# A nanobody against a TIGR03067 domain protein

The target was a TIGR03067 domain-containing protein from a Planctomycetota bacterium, possibly a single domain of it. The site was a face of strands and their surrounding loops, mixing hydrophobic and charged side chains.

Target sequence: MLLLASLLALAAEPISEAGIKELKALEGDWHLERLDAEGQMTLISPNDPANRPVVAIKGTKWKIANNDKPVVVTLIDPSVTPKLIDLDLPNGDGKPNSREGIYRIEGDRLFICIHVGGGKERPAGFEKAGSEQTVQAVLIRRKD

Starting nanobody: EVQLVESGGGLVQAGGSLRLSCVASGITVEYEIMAWYRQPPGNERDWVATIIGDVTHYADSVKGRFTVSRDNAKNTLYLQMNSLEPEDTATYYCWDLWDKIWGQGTLVTVSS

Co-folded model of the target and the binder:
């Protein structure tokens, strides 16, 4: 049984039942409303919301602006505070490009704050989202 | 190692045009979220435009005059600036979101 326990630890399940339920609730089309980066909040097309990039969420595969390579959710955990999300970003060489993050949902808005740049350090909270080594994306659910 | 190198800045008369280039290495511009920012003399950096996939977004002050494009074969991002105004005078920066990388900037001066 020690070998099975060791193999389970090495092959940790990436997404729990709660995480799968969360992804299903998030499914659908979202607009990228705001990017917070470099200490600045940047509203995306505030006077033309229909032209905002669409983030199409289908399970773990999140297609940004119809890019042929999706962002892949490798962890989503709504059972802790702050809620956790890890993303594997597309690149040209096919190598893993992992970013650790946190998320929150307020009404029709989804806030995702990830670590960017060098190193790997999950953001501790939203107070400094978009500054230091973080970027925050704010998505708003697309309405028909 | 990710590097972004801007070029194409210079002195231009109002009403003129200029094309800036941002040559990238260490990333593939096709898959990045990239932007142009500018810093007017004595002021903070302001967002100019973002390209995400094939979708482009512009600040209201440049909409209709500036166009972002890219050449995936040259791994290069462009900013075509038309109908330039003195208020467009700034150092222009290329920026990559995923790696939090800035270029060194290229100065654009628009004379009246």

Numbering runs sequentially along each chain, with no antibody scheme. All structures and outcomes here were computed, and none was measured.

In the starting model, CDR1 lay against the target loop around G92, CDR2 against target I44 and P53, and CDR3 across target L35, L89, I114 and V135, between the charges of E38 and R99. Each mutant was compared with the reference, meaning the best design up to that point.

## CDR1, CDR2 and their CDR3 partners

Applied to the starting binder, I33->M was predicted to be detrimental to binding. The isoleucine had only grazed target L35, and the methionine grazed target L32 instead. Such faint contacts do not explain the drop.

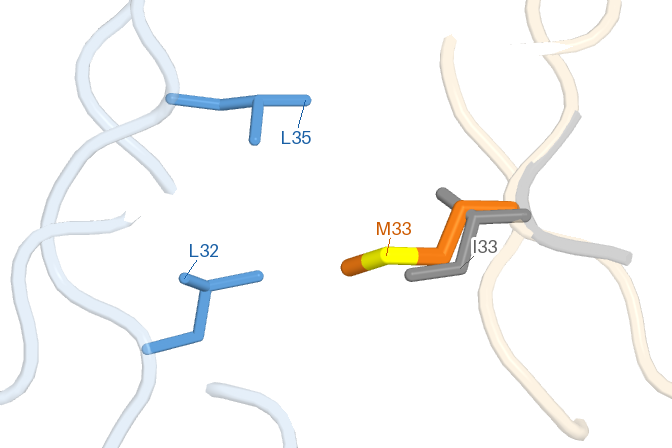
I33->M near target L32 and L35, with the old side chain gray, the new one orange and target residues blue. These views use one predicted model apiece and draw its polar contacts as dashes; some don't hold up in repeat predictions, and the text doesn't count them.

With G53->N + D99->V, the predicted complex was likely far looser than with the reference, and no reliable pose emerged. Binder G53 had sat lightly against target A65 and N67, while binder D99 had formed a salt bridge with target R99. Valine cannot make that bridge, and asparagine may have crowded CDR2, but the two effects could not be separated.

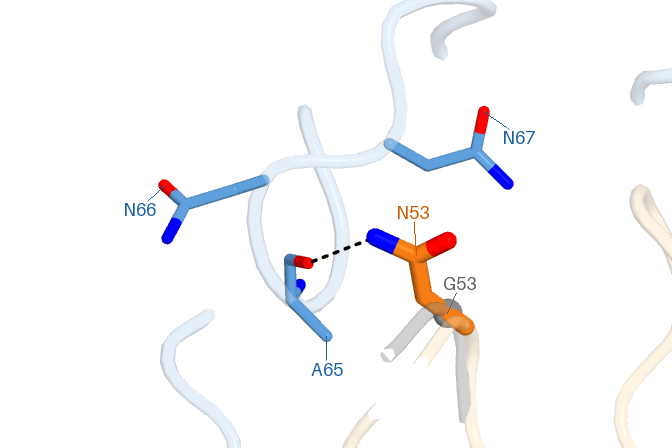
G53->N beside target A65, N66 and N67.

The I52->P + G53->D + V55->I mutant also performed far worse than the reference in prediction. Binder I52 had packed on target P53, and binder V55 had brushed target N51. The mutant could not be docked with confidence, so I can only suspect that adding a proline and removing the adjacent glycine distorted CDR2.

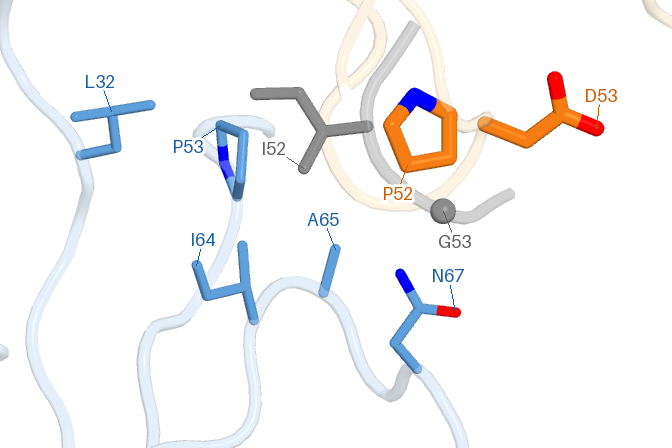
I52->P + G53->D, overlaid on the reference pose, with target L32, P53, I64, A65 and N67.

T28->V + V55->D shifted predicted binding unfavorably. V28 rested on target G92 as the threonine had, while D55 left target N51 to graze P53 and A65. Binder D54 gained a backbone hydrogen bond to target N66, but binder Y31 came off target N91. A carboxylate beside proline and alanine may have been poorly accommodated.

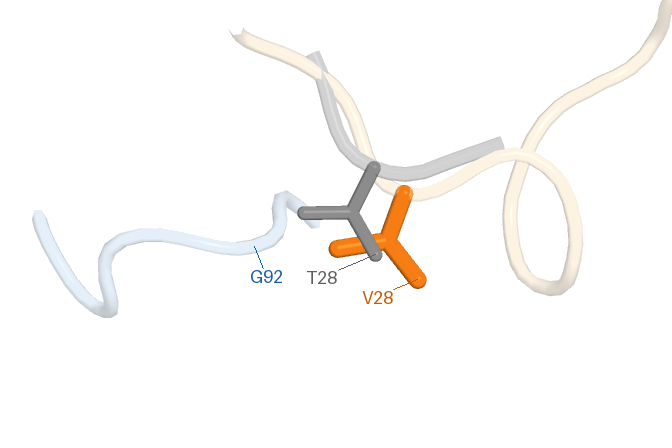
T28->V next to target G92.

Between the reference and Y31->L + D54->Y + W98->L, the better predicted binder was the reference. Y31 had spread over target K69, P90, N91 and G92, whereas leucine reached only N91. Position 54 had no stable contact either way. L98 kept target L89 and the backbone bond to R99, and added one to G117, but lost the tryptophan's packing on I114. Binder H57 picked up target L43 while losing S45 and P53, and binder R45 lost its bond to target Q40. Reduced aromatic coverage plausibly contributed.

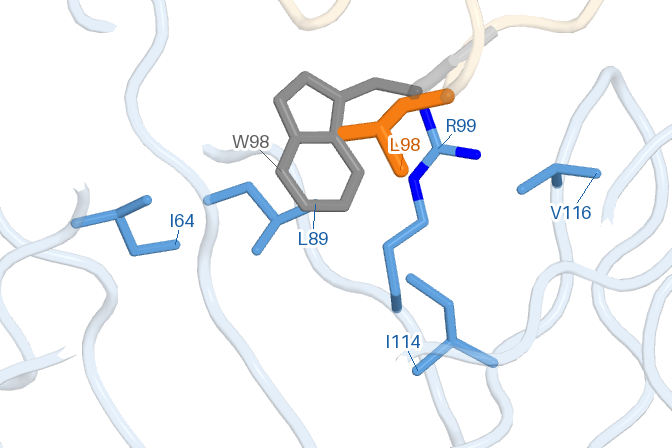
W98->L among target I64, L89, R99, I114 and V116.

## The polar contacts of CDR3 and CDR2

K100->N was predicted to benefit binding, and it became the reference. The lysine had formed a salt bridge with target E38, bonded to the E132 backbone and packed on V116 and Q133. Asparagine kept V116 and hydrogen-bonded to both E38 and Q133, while binder D54 gained a backbone bond to target N66. An exposed salt bridge often buys little, and a compact amide may have fitted at lower cost than a long, flexible lysine.

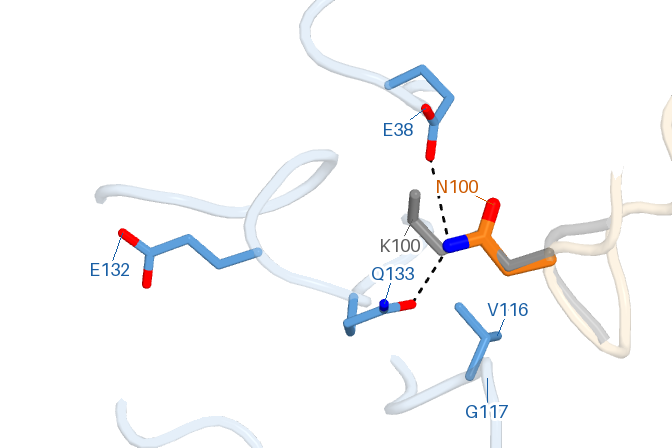
K100->N with target E38, V116, G117, E132 and Q133.

The modelled complex bearing H57->Q + D99->N was likely tighter still, and both changes were carried forward. H57 had packed on target I44 and S45, and glutamine packed on I44 and P53. Binder N99 replaced the salt bridge to target R99 with a hydrogen bond. Binder I52 and V55 settled onto target A65, and binder E30 gained a backbone bond to target N67, although binder T28 lost its bond to target G92. Neither change can take sole credit, but a charge at binder position 99 appeared dispensable.

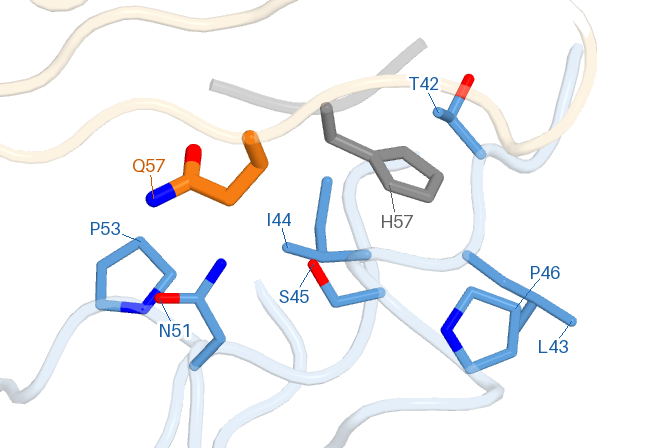
H57->Q beside target residues T42 to P46, N51 and P53.

Against the target, I27->H + I52->T + N100->F was predicted to perform far worse than this reference. Position 27 made no lasting contact before or after. Threonine kept target P53 but gave up the isoleucine's packing on I64 and A65. Phenylalanine lay on target V116 and Q133 without the asparagine's hydrogen bonds. Binder Y31 found target D68, but the bonds from binder E30 and N99 disappeared. A hydrophobic contact had become polar and a polar one hydrophobic, and either could have hurt.

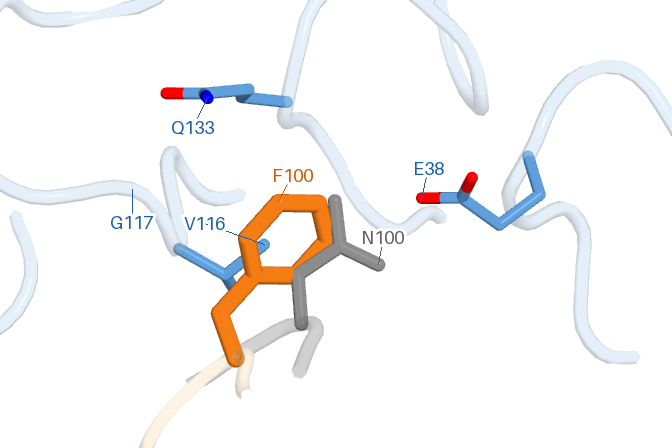
N100->F with target E38, V116, G117 and Q133.

G53->T alone moved predicted binding in the unfavorable direction. The glycine had no stable contact in this reference, and threonine packed on target A65. However, binder E30, R45 and W95 lost their respective contacts with target N67, Q40 and V135. I suspect that a side chain here nudged the whole nanobody out of place, which would also fit the asparagine and aspartate mutants.

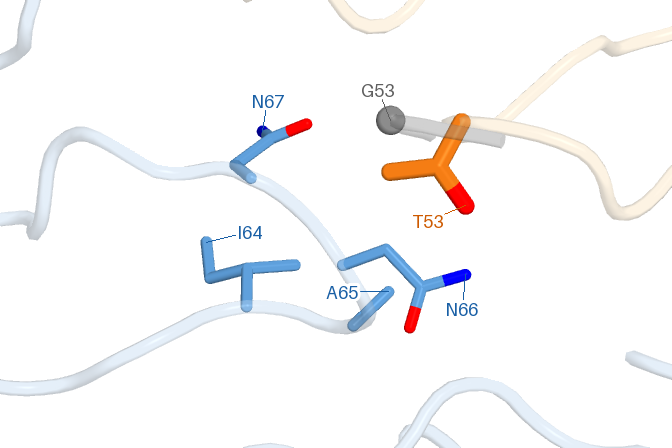
G53->T against target I64, A65, N66 and N67.

## The hydrophobic face and its rim

Of the reference and I33->L + Q57->L + L97->F, the reference was expected to bind better. Position 33 went from grazing target I64 to packing on L35, and F97 added target Q136 to L35 and V135. L57 kept target I44 but lost P53. Binder T28 regained its bond to target G92, while binder E30, V55 and W95 lost N67, A65 and V135, respectively. The extra packing apparently did not repay those losses.

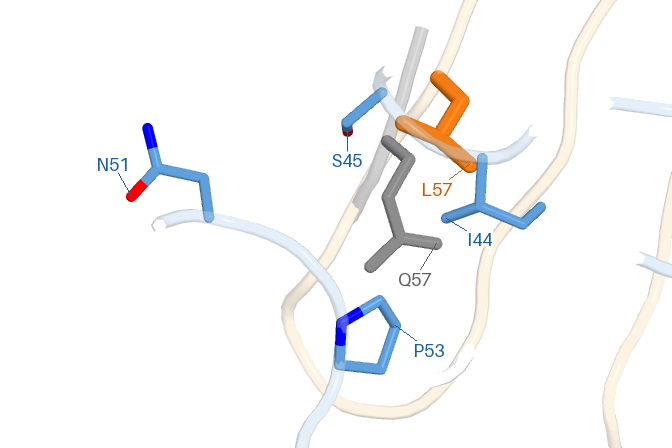
Q57->L near target I44, S45, N51 and P53.

T28->S + I33->V was predicted to be neutral for binding and was not kept. T28 had made a backbone bond to target N91, and I33 had grazed I64, but neither replacement held a contact. Binder Y31 bonded to target D68, while binder E30 released N67 and CDR2 released A65. These peripheral contacts seemed exchangeable.

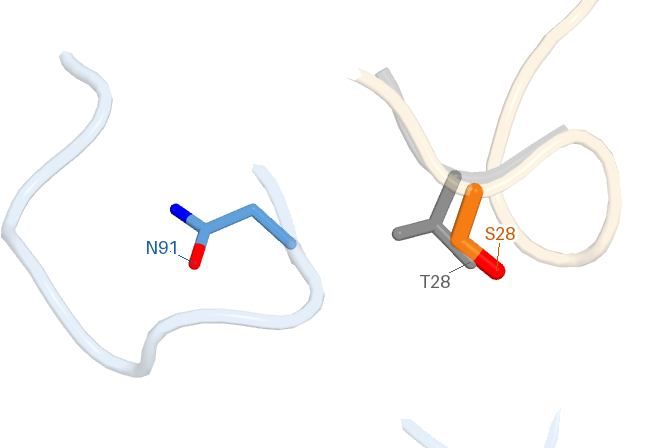
T28->S beside target N91.

With E30->T + L97->W, the modelled complex was likely no different from the reference, which stayed in place. T30 only brushed target N67, where glutamate had made a backbone bond. W97 extended from target L35 and V135 to I114, Q136 and A137, and bonded to the Q136 backbone. Binder Y31 gained target D68, but binder W95 lost V135. There was room for a large ring, yet the wider footprint brought this pair no net gain.

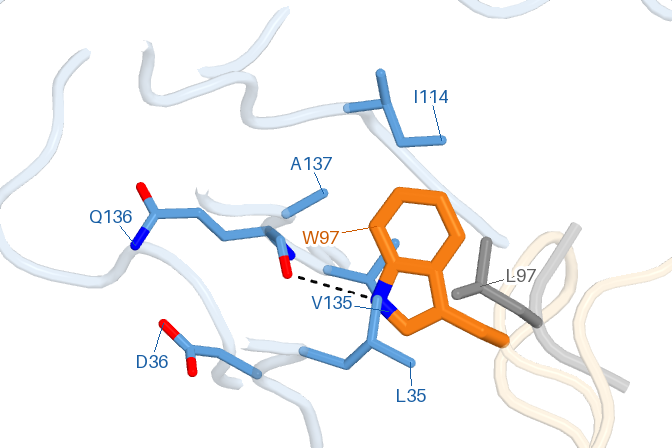
L97->W among target L35, D36, I114, V135, Q136 and A137.

The I27->F + T56->S + L97->V mutant fared worse than the reference in prediction. Position 27 again had no stable contact, and S56 lost a faint touch on target N51. Valine kept target V135 but no longer reached L35. Binder T28 and Y31 gained hydrogen bonds, while binder E30 and W95 lost contacts. The shortened side chain at 97 is my main suspect, though it was not isolated.

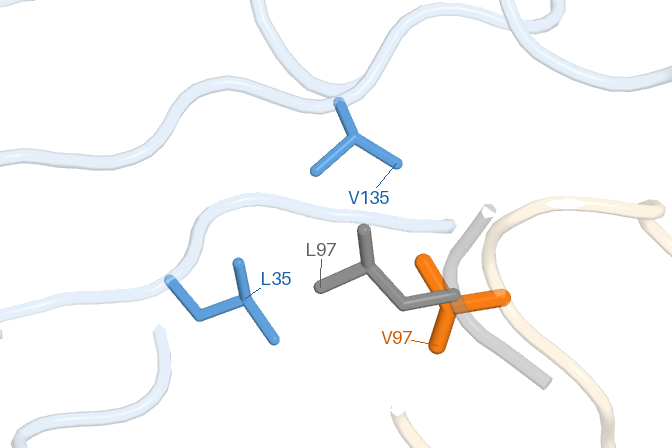
L97->V facing target L35 and V135.

I52->V + D54->F + L97->G shifted predicted binding sharply downward and left no trustworthy pose. D54 had held no stable contact, but I52 had covered target P53, I64 and A65, and L97 had covered L35 and V135. Trimming both hydrophobic anchors at once probably removed too much.

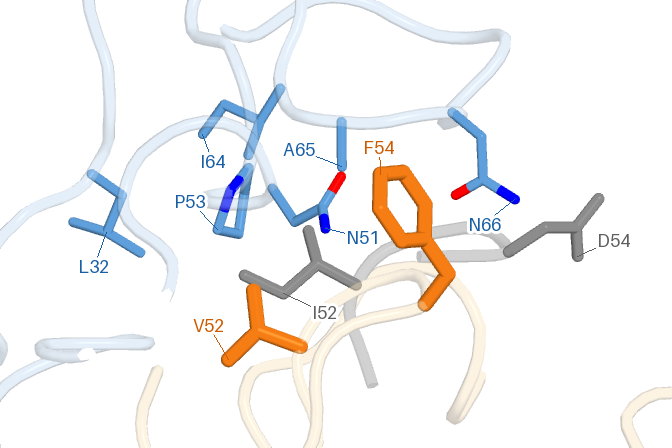
I52->V + D54->F with target L32, N51, P53, I64, A65 and N66.

Set against I52->M + W95->F, the reference remained the better predicted binder. Methionine kept target P53 and exchanged I64 and A65 for L32. F95 touched target E38 in place of the tryptophan's A37 and V135. Binder R45 also lost target Q40, and binder Q57 lost P53. A more flexible chain and a smaller ring may each have fitted less snugly.

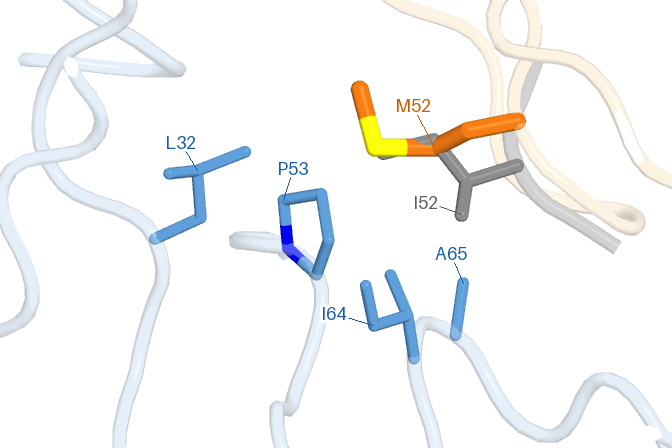
I52->M among target L32, P53, I64 and A65.

## CDR1 and the CDR3 edge

Applied to the reference, T28->N + Y31->G + N100->S was predicted to improve binding, and all three changes were kept. N28 lost the threonine's bond to target N91. G31 traded the tyrosine's packing on target N67, K69 and P90 for a backbone bond to N67. S100 kept target V116 without bonding to E38 or Q133.

The pose shifted: binder G26 paired backbone to backbone with target G92, binder Y37 met target E38, and binder I52 reached L32, while CDR2 left A65 and binder E30 left N67. Smaller side chains may have let the nanobody reseat itself, though no single change can be credited.

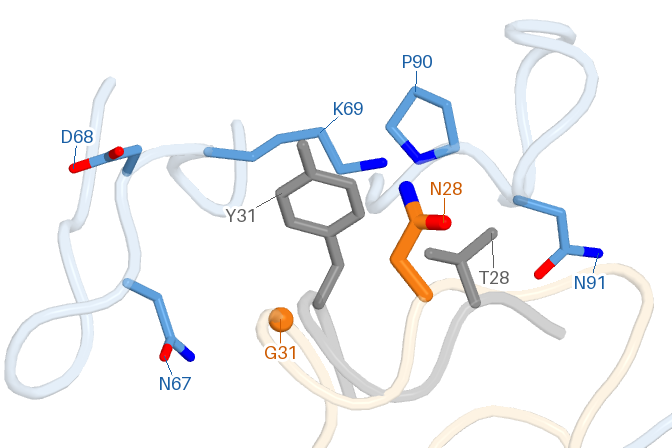
Y31->G + T28->N with target N67, D68, K69, P90 and N91.

## What the target wants

That mutant was the best design overall, with a confidently modelled interface and far better predicted binding than the start. It carried T28->N + Y31->G + H57->Q + D99->N + K100->S.

Final nanobody: EVQLVESGGGLVQAGGSLRLSCVASGINVEGEIMAWYRQPPGNERDWVATIIGDVTQYADSVKGRFTVSRDNAKNTLYLQMNSLEPEDTATYYCWDLWNSIWGQGTLVTVSS

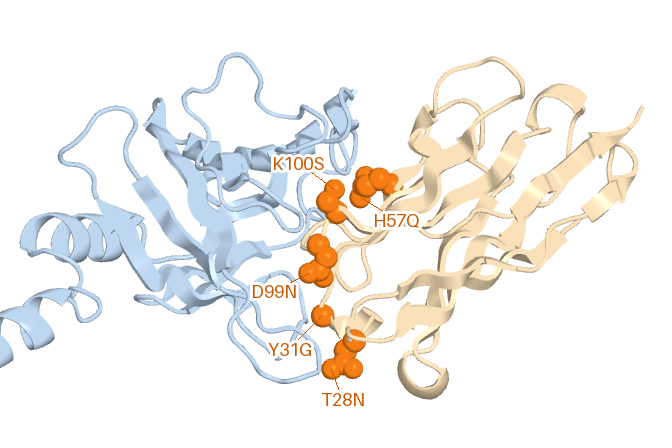
The whole final complex, with the target pale blue, the binder pale orange and side chains that differ from the start as orange spheres.

The predictions favor a hydrophobic center supplied largely by CDR3. Binder W98 covered target L87, L89 and I114, binder W95 lay on A37 and E38, and position 97 seemed to need at least a leucine's reach to span L35 and V135. In CDR2, isoleucine was preferred at 52, against target L32 and P53, and glycine at 53. Framework Y37, W47 and W102 supported the edge along target E38 to T42.

Around that center, the predictions favor neutral polar residues: Q57 bonding to target S45, N99 bonding to target N91, N97 and R99, and a small side chain at 100 beside target V116. CDR1 did best touching through its backbone at G26 and G31, although binder E30 remained close to the like charge of target D68.

They argue against a side chain at binder position 53, methionine at 33 and, less directly, shrinking the hydrophobic anchors or putting a bulky ring at 100. Neither salt bridges nor a larger footprint guaranteed better predicted binding.